The target is a HEPN domain-containing protein from Spirosomataceae.

Target sequence: MLIAVEGWNSAANRLYYASFYMVVALMAQEGIKISSHSGAKQMLGQHYVNTGRLDSWVSKVYGRLFNARQDGDYGDFEQFEAQEILPLLEQTEQFIAAVRQLLPE

Starting binder sequence: SKLSSEGLSKAEIRRFKRGMKGIRREVMKPVNRVIPDFRKLNDKEKKRVQKELRKKLKPELKEFDKEDKELIKELEELLQ

In silico complex, binder last:
Amino acid sequence: MLIAVEGWNSAANRLYYASFYMVVALMAQEGIKISSHSGAKQMLGQHYVNTGRLDSWVSKVYGRLFNARQDGDYGDFEQFEAQEILPLLEQTEQFIAAVRQLLPE
Amino acid sequence: SKLSSEGLSKAEIRRFKRGMKGIRREVMKPVNRVIPDFRKLNDKEKKRVQKELRKKLKPELKEFDKEDKELIKELEELLQ
């Protein structure tokens, strides 16, 4: 599927995968293997958010990105509007910065 | 010419492209930062752990990198 036709939904998907790989890195330092996207969300909540190591807004951003992920046919879904995609990018940057503070330099 | 994403200026598209490049850089940083106590491993253990992580992550990171490059290329086309 060409990104030009479906770019902003595809961009949201790229933002999700960026956040997902950051969660994989975070869990790897705990020795936790991630084997599914749902598992990553569960482990982030269980080991970092519910324990207070990360603030609850981090879980909210990850949940938003998780729900924006496209698993199959793009179809005739509502596209991300311009006013949604740039704030989503900014939230993803904040998410990555928060996770980065918990990773080794 | 008119932006295909409706409602985003060229400045906003440029901001989004910069953000994606920065995010990609963070994701693609060295895997050794994600291994607890990596510095305490002997050389043989370090090689084994790095090989296993590269093998596990290589297919997923390769696809991520390919799709991110395509997205960045399309953002550049919107700016030209």

All structures and effects described here are computed, and none is measured.

## Trial 1: R15A

R15A truncates an arginine in the binder's first helix that forms a salt bridge with target E93. The variant looks, in the prediction, like a far worse binder than the starting design, which remains the current lead. A15 makes no steady contact and the pose shifts, suggesting that the charge pair helps hold this helix in position.

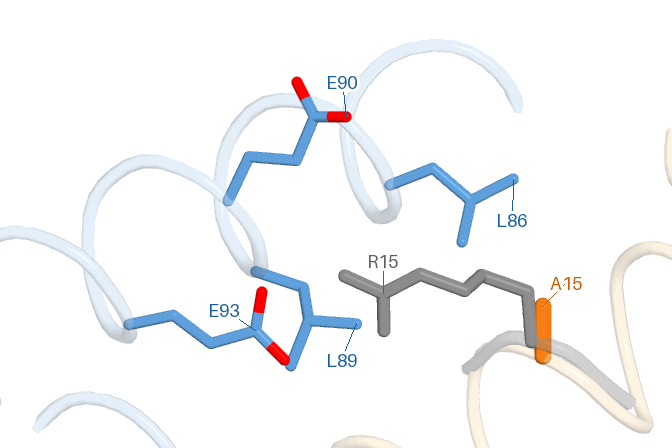
R15A near target L86, L89, E90 and E93, with the old side chain gray, the new one orange and target residues blue. Only one of the repeated predictions is pictured each time, with dashes for its possible hydrogen bonds; the discussion ignores those that don't recur across predictions.

## Trial 2: P36Q

P36Q replaces a proline in the loop between the binder's helices that rests on target A28 and Q29. The variant is predicted to be a far weaker binder than the current lead and is discarded. It cannot be placed reliably on the target. Proline restricts the backbone, so it may set the turn that orients the helices.

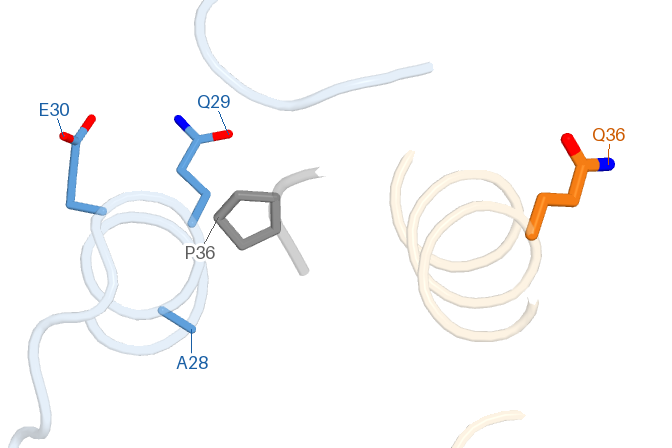
P36Q with target A28, Q29 and E30, the variant laid onto the earlier design's pose.

## Trial 3: D68S

D68S removes a charge from the binder's second helix, where the aspartate only grazes target R14. Predicted binding rises, and the variant becomes the current lead. S68 has no lasting contact. Elsewhere, binder F38 settles against target A28, Q29 and G31, while binder M20 and P36 lose packing. The benefit appears indirect, and local contacts do not explain it.

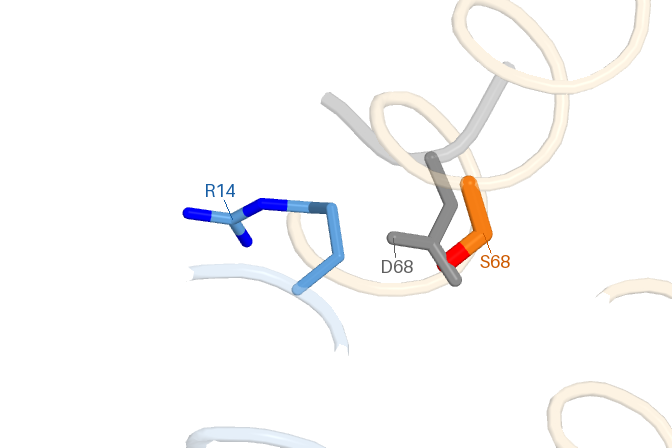
D68S beside target R14.

## Trial 4: E26D

E26D shortens a first-helix glutamate that lies against target I96 and pairs with R100. The modelled interface is plausibly as stable as before, and the mutation is not kept. D26 loses I96 but retains the salt bridge, so either acid seems able to reach R100.

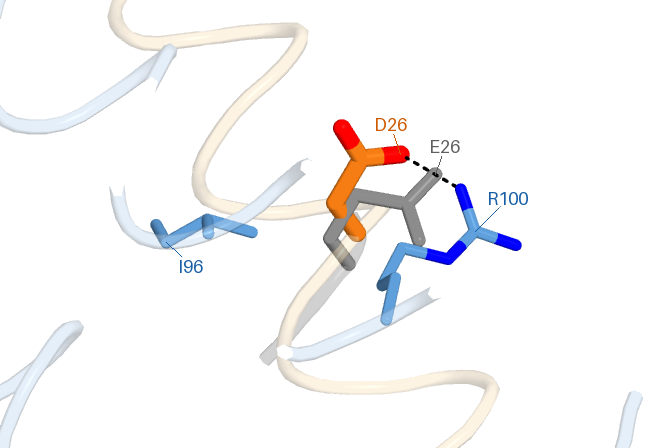
E26D with target I96 and R100.

## Trial 5: E12Y

E12Y puts an aromatic ring in place of a first-helix glutamate touching target L86. The variant looks like a far worse binder than the current lead in the model and is dropped. Y12 contacts target A82 and L86 and hydrogen-bonds to their backbone, but binder L8 loses target W8 and A82, and binder F16 loses target L15. The ring may displace hydrophobic packing worth more than its own contacts.

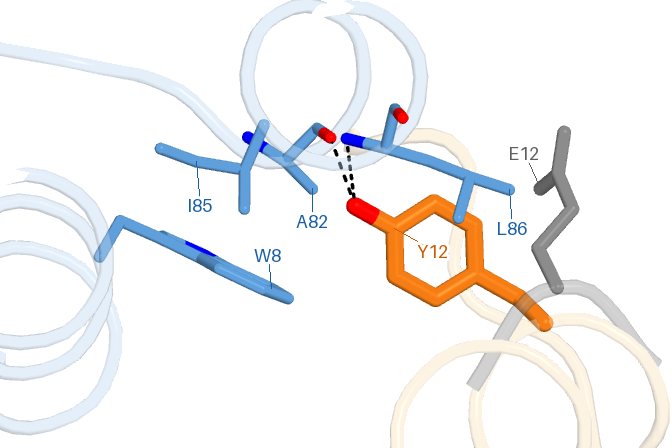
E12Y among target W8, A82, I85 and L86.

## Trial 6: M20F, P30H and E52T

This trial combines M20F, P30H and E52T. In the binder, M20 only brushes target R14, L15 and L89, P30 sits on target M22 and L103, and E52 forms a salt bridge with target K33. The variant is predicted to be a stronger binder and becomes the current lead.

F20 packs against target A11, L15 and L89, H30 adds R100 to the proline's contacts, and T52 gives up the salt bridge. Phenylalanine may fill the hydrophobic patch better, and removing a proline may regularize the first helix, but no single mutation can be credited.

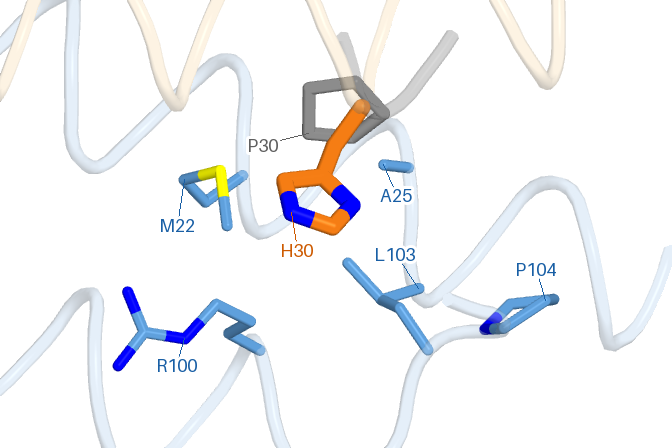
P30H with target M22, A25, R100, L103 and P104.

## Trial 7: S1Q and H30R

S1Q alters the binder's N-terminus, which skims target E6 and G7, while H30R replaces the histidine against target M22, R100 and L103. Predicted binding stays level, and neither mutation is retained. Q1 remains peripheral. R30 keeps the packing and hydrogen-bonds to the backbone of target P104, a gain possibly offset by repulsion from R100.

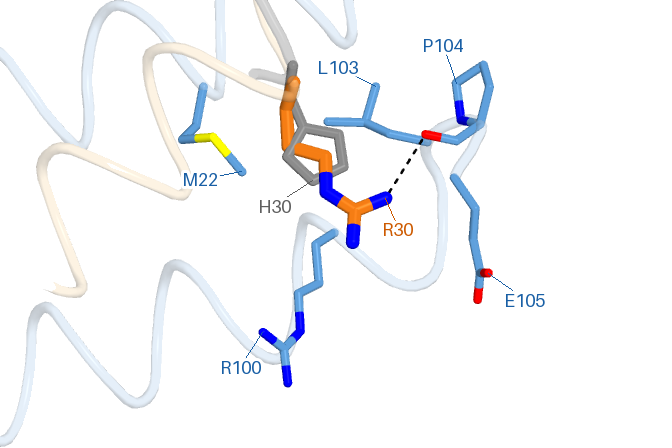
H30R with target M22, R100, L103, P104 and E105.

## Trial 8: E6S

E6S changes a glutamate in the binder's N-terminal loop that has marginal contact with target Q83. The computed interface is plausibly as stable as before, and the current lead stands. S6 has no steady partner, and binder R33 loses target E105. Neither lost contact appears to matter much.

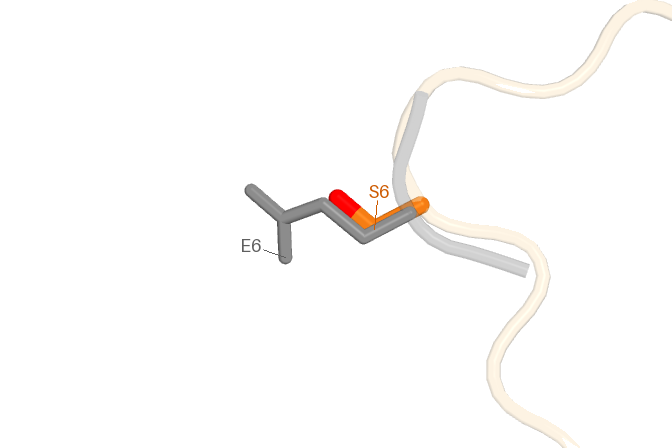
E6S, with no target residue close enough to be drawn.

## Trial 9: E26D and E67S

E26D is now paired with E67S. Binder E26 touches target I96 and pairs with R100, while binder E67, in the second helix, forms a salt bridge with target R14. The variant looks like neither a better nor a worse binder in the prediction and is not adopted. D26 preserves its contacts, and S67 still lies against R14 and hydrogen-bonds to it. A neutral polar partner may be enough for this arginine.

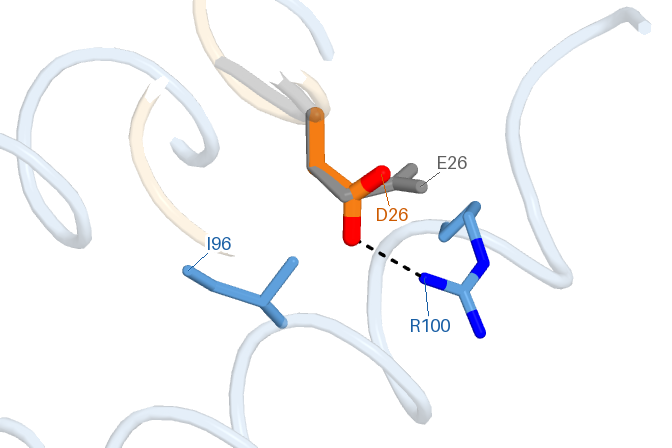
E26D beside target I96 and R100.

## Trial 10: V27F and V34Y

V27F and V34Y enlarge two first-helix valines. Binder V27 contacts target A18, Y21 and M22, and binder V34 contacts target A25 and A28. The variant is predicted to be a weaker binder than the current lead and is set aside. F27 touches only Y21, and Y34 lies on Y21, V24 and A25, while binder V31 and L57 lose Y21. The rings probably crowd a surface suited to smaller side chains, though their effects cannot be separated.

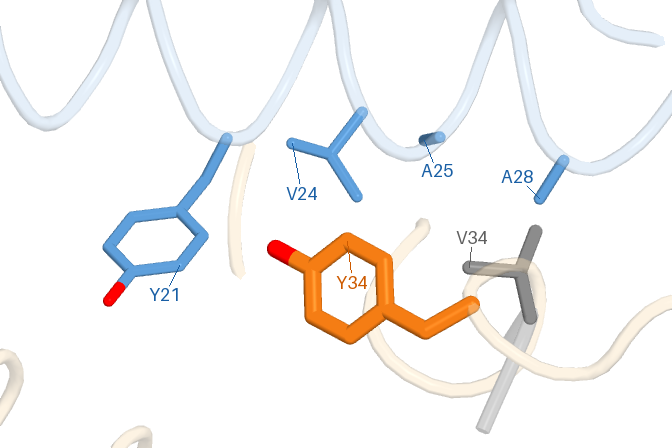
V34Y with target Y21, V24, A25 and A28.

## Trial 11: R48H

R48H replaces a second-helix arginine that has no consistent target contact. Predicted binding stays level, and the current lead is unchanged. H48 also makes no steady contact, as expected for a position contributing little to the interface.

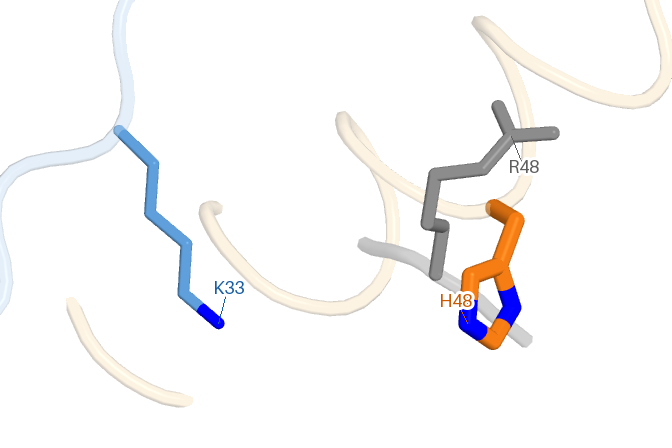
R48H near target K33.

## Trial 12: D37H and K47R

D37H in the binder's connecting loop and K47R in its second helix change residues without steady target contacts. The modelled interface is plausibly more stable, and the variant becomes the current lead. Neither new side chain engages the target. Binder E12 and R15 gain target L86, and target A11 passes from binder F20 to F16, while some other packing is lost. The contacts offer no clear explanation for the gain.

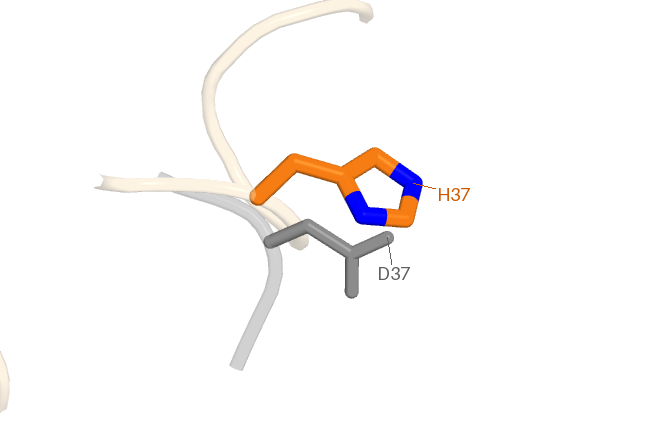
D37H, with the old binder laid onto the new pose and no target residue close enough to be drawn.

## Trial 13: V27F, F38L and V49H

V27F is combined with F38L and V49H. Binder V27 contacts target A18 and M22, F38 covers target A28 and Q29, and V49 lies along target G31, I32 and K33. The variant looks like a worse binder than the current lead in the model and is not kept. F27 again touches only target Y21, L38 keeps the phenylalanine's partners, and H49 loses I32. A poor fit of F27 would agree with trial 10, but neither trial isolates it.

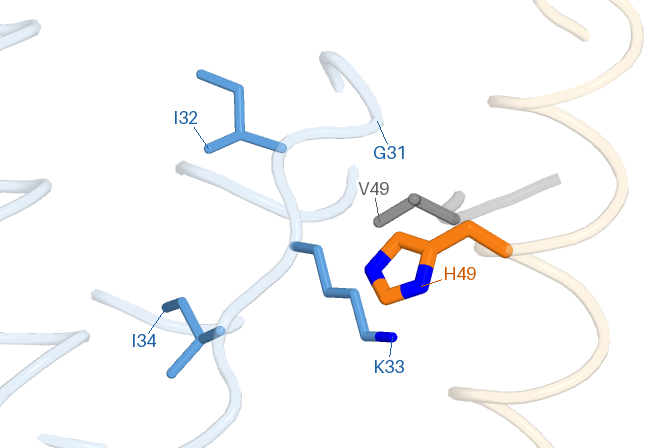
V49H with target G31, I32, K33 and I34.

## Trial 14: I23P, V49I and L71M

This trial introduces I23P, V49I and L71M. Binder I23 nestles among target L89, T92, E93 and I96, V49 contacts target G31 to K33, and L71 contacts target A11 and R14. The variant is predicted to be a far weaker binder and is discarded. No reliable pose emerges. Proline is the likeliest cause, since it can break the helix while removing a central hydrophobic side chain, but the two conservative mutations are not tested alone.

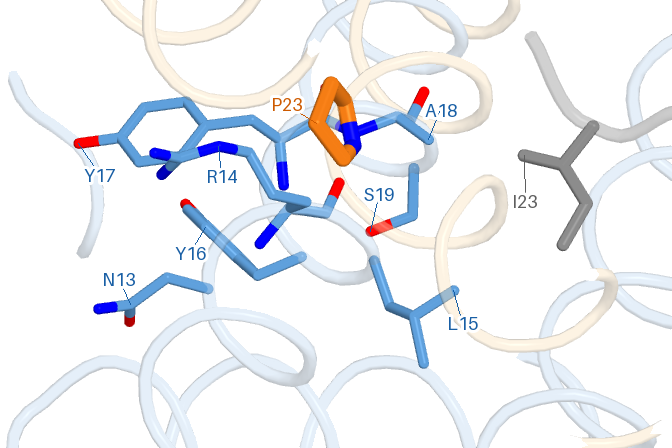
I23P with target N13 to S19, the variant laid onto the earlier design's pose.

## Trial 15: F38H

F38H makes the binder's loop ring against target A28 and Q29 smaller and more polar. Predicted binding drops, so F38 stays. H38 keeps these contacts and hydrogen-bonds to the backbone of Q29, but binder V31 loses target M22 and A25, and binder L41 loses target E30. Phenylalanine may seat this region better than a new hydrogen bond can.

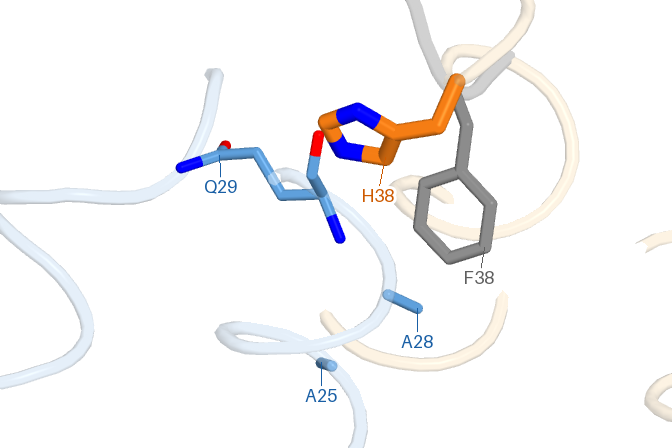
F38H with target A25, A28 and Q29.

## Trial 16: E26D, F38P and T52E

E26D accompanies F38P and the reversion T52E. Binder E26 pairs with target R100, F38 rests on target A28 and Q29, and T52 has no steady partner. The computed interface is plausibly less stable, and the current lead stands. D26 keeps its salt bridge, E52 only grazes target K33, and P38 scarcely reaches A28 and Q29. Because E26D was neutral earlier and F38H unfavorable, loss of the phenyl ring is the leading suspect.

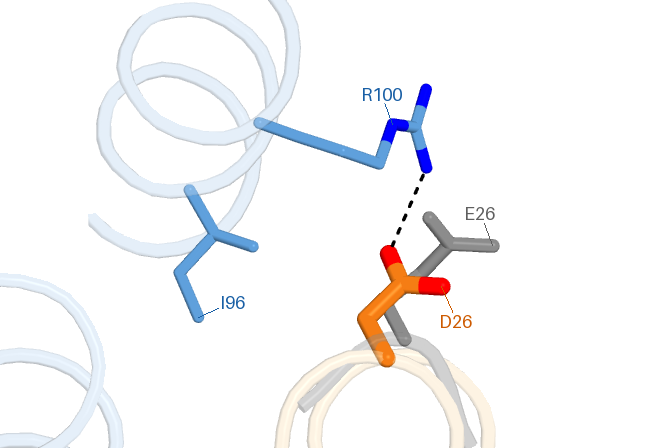
E26D next to target I96 and R100.

## Trial 17: V34S and K46T

V34S replaces a binder valine that now contacts target L103 and P104, and K46T shortens a second-helix lysine lying on target G31. The variant looks like a worse binder in the prediction and is not adopted. T46 keeps G31 and binder H37 gains P104, but S34 only brushes target A25, L103 and P104. Lost hydrophobic packing at position 34 is a plausible cause, although K46T may contribute.

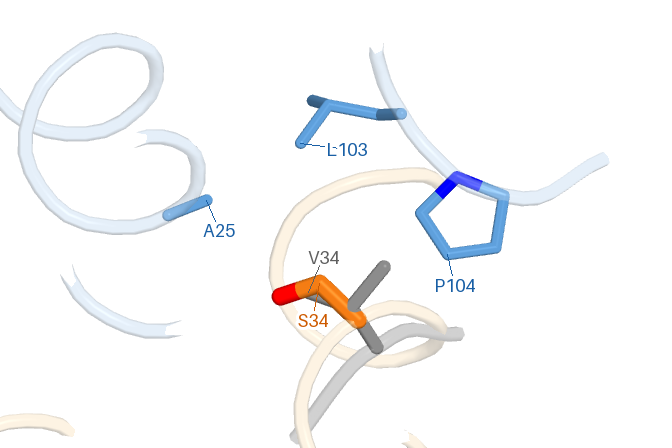
V34S with target A25, L103 and P104.

## Trial 18: R15H

R15H replaces the binder arginine that lies on target L86 and pairs with E93. The variant is predicted to be a weaker binder than the current lead and is dropped. H15 retains L86 but not the salt bridge. Together with R15A, this suggests that the position needs a long, positively charged side chain.

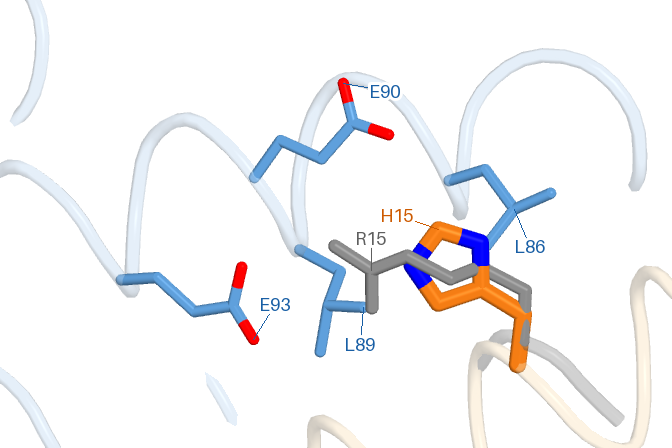
R15H near target L86, L89, E90 and E93.

## The final design and what the target favors

The best design is that of trial 12, carrying M20F, P30H, D37H, K47R, E52T and D68S. It is predicted to bind far better than the starting design, with a confidently modelled interface.

Final binder sequence: SKLSSEGLSKAEIRRFKRGFKGIRREVMKHVNRVIPHFRKLNDKEKRRVQKTLRKKLKPELKEFDKESKELIKELEELLQ

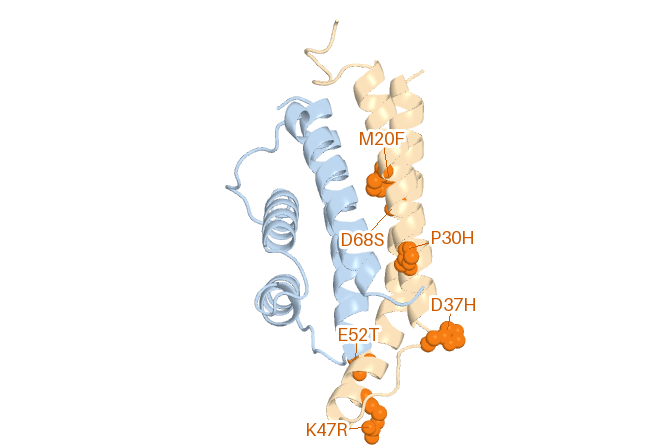
The final complex, with the target pale blue, the binder pale orange and side chains that differ from the start as orange spheres.

The predictions favor a largely hydrophobic binding face. Binder L8, F16 and F20 cover the patch around target W8, L15, I85 and L89, and binder I23 fits between target L89 and I96. Compact nonpolar residues at binder 27, 31 and 34 suit target A18, M22, A25 and L103, and phenylalanine at 38 suits target A28 and Q29. In the second helix, L57, L61 and F64 gather around target Y21, and L71 and L75 reach target A11 and W8, although these positions are largely untested.

Among the polar contacts, the predictions favor arginine at binder 15 opposite target E93. Either acid serves at 26 opposite target R100, and serine appears tolerated at 67 beside target R14. They disfavor losing P36 or F38 and placing tyrosine at 12. On the evidence of combined mutations only, they also disfavor aromatic rings at 27 and 34, serine at 34 and proline at 23. An added hydrogen bond is not expected to help if it costs neighboring hydrophobic packing.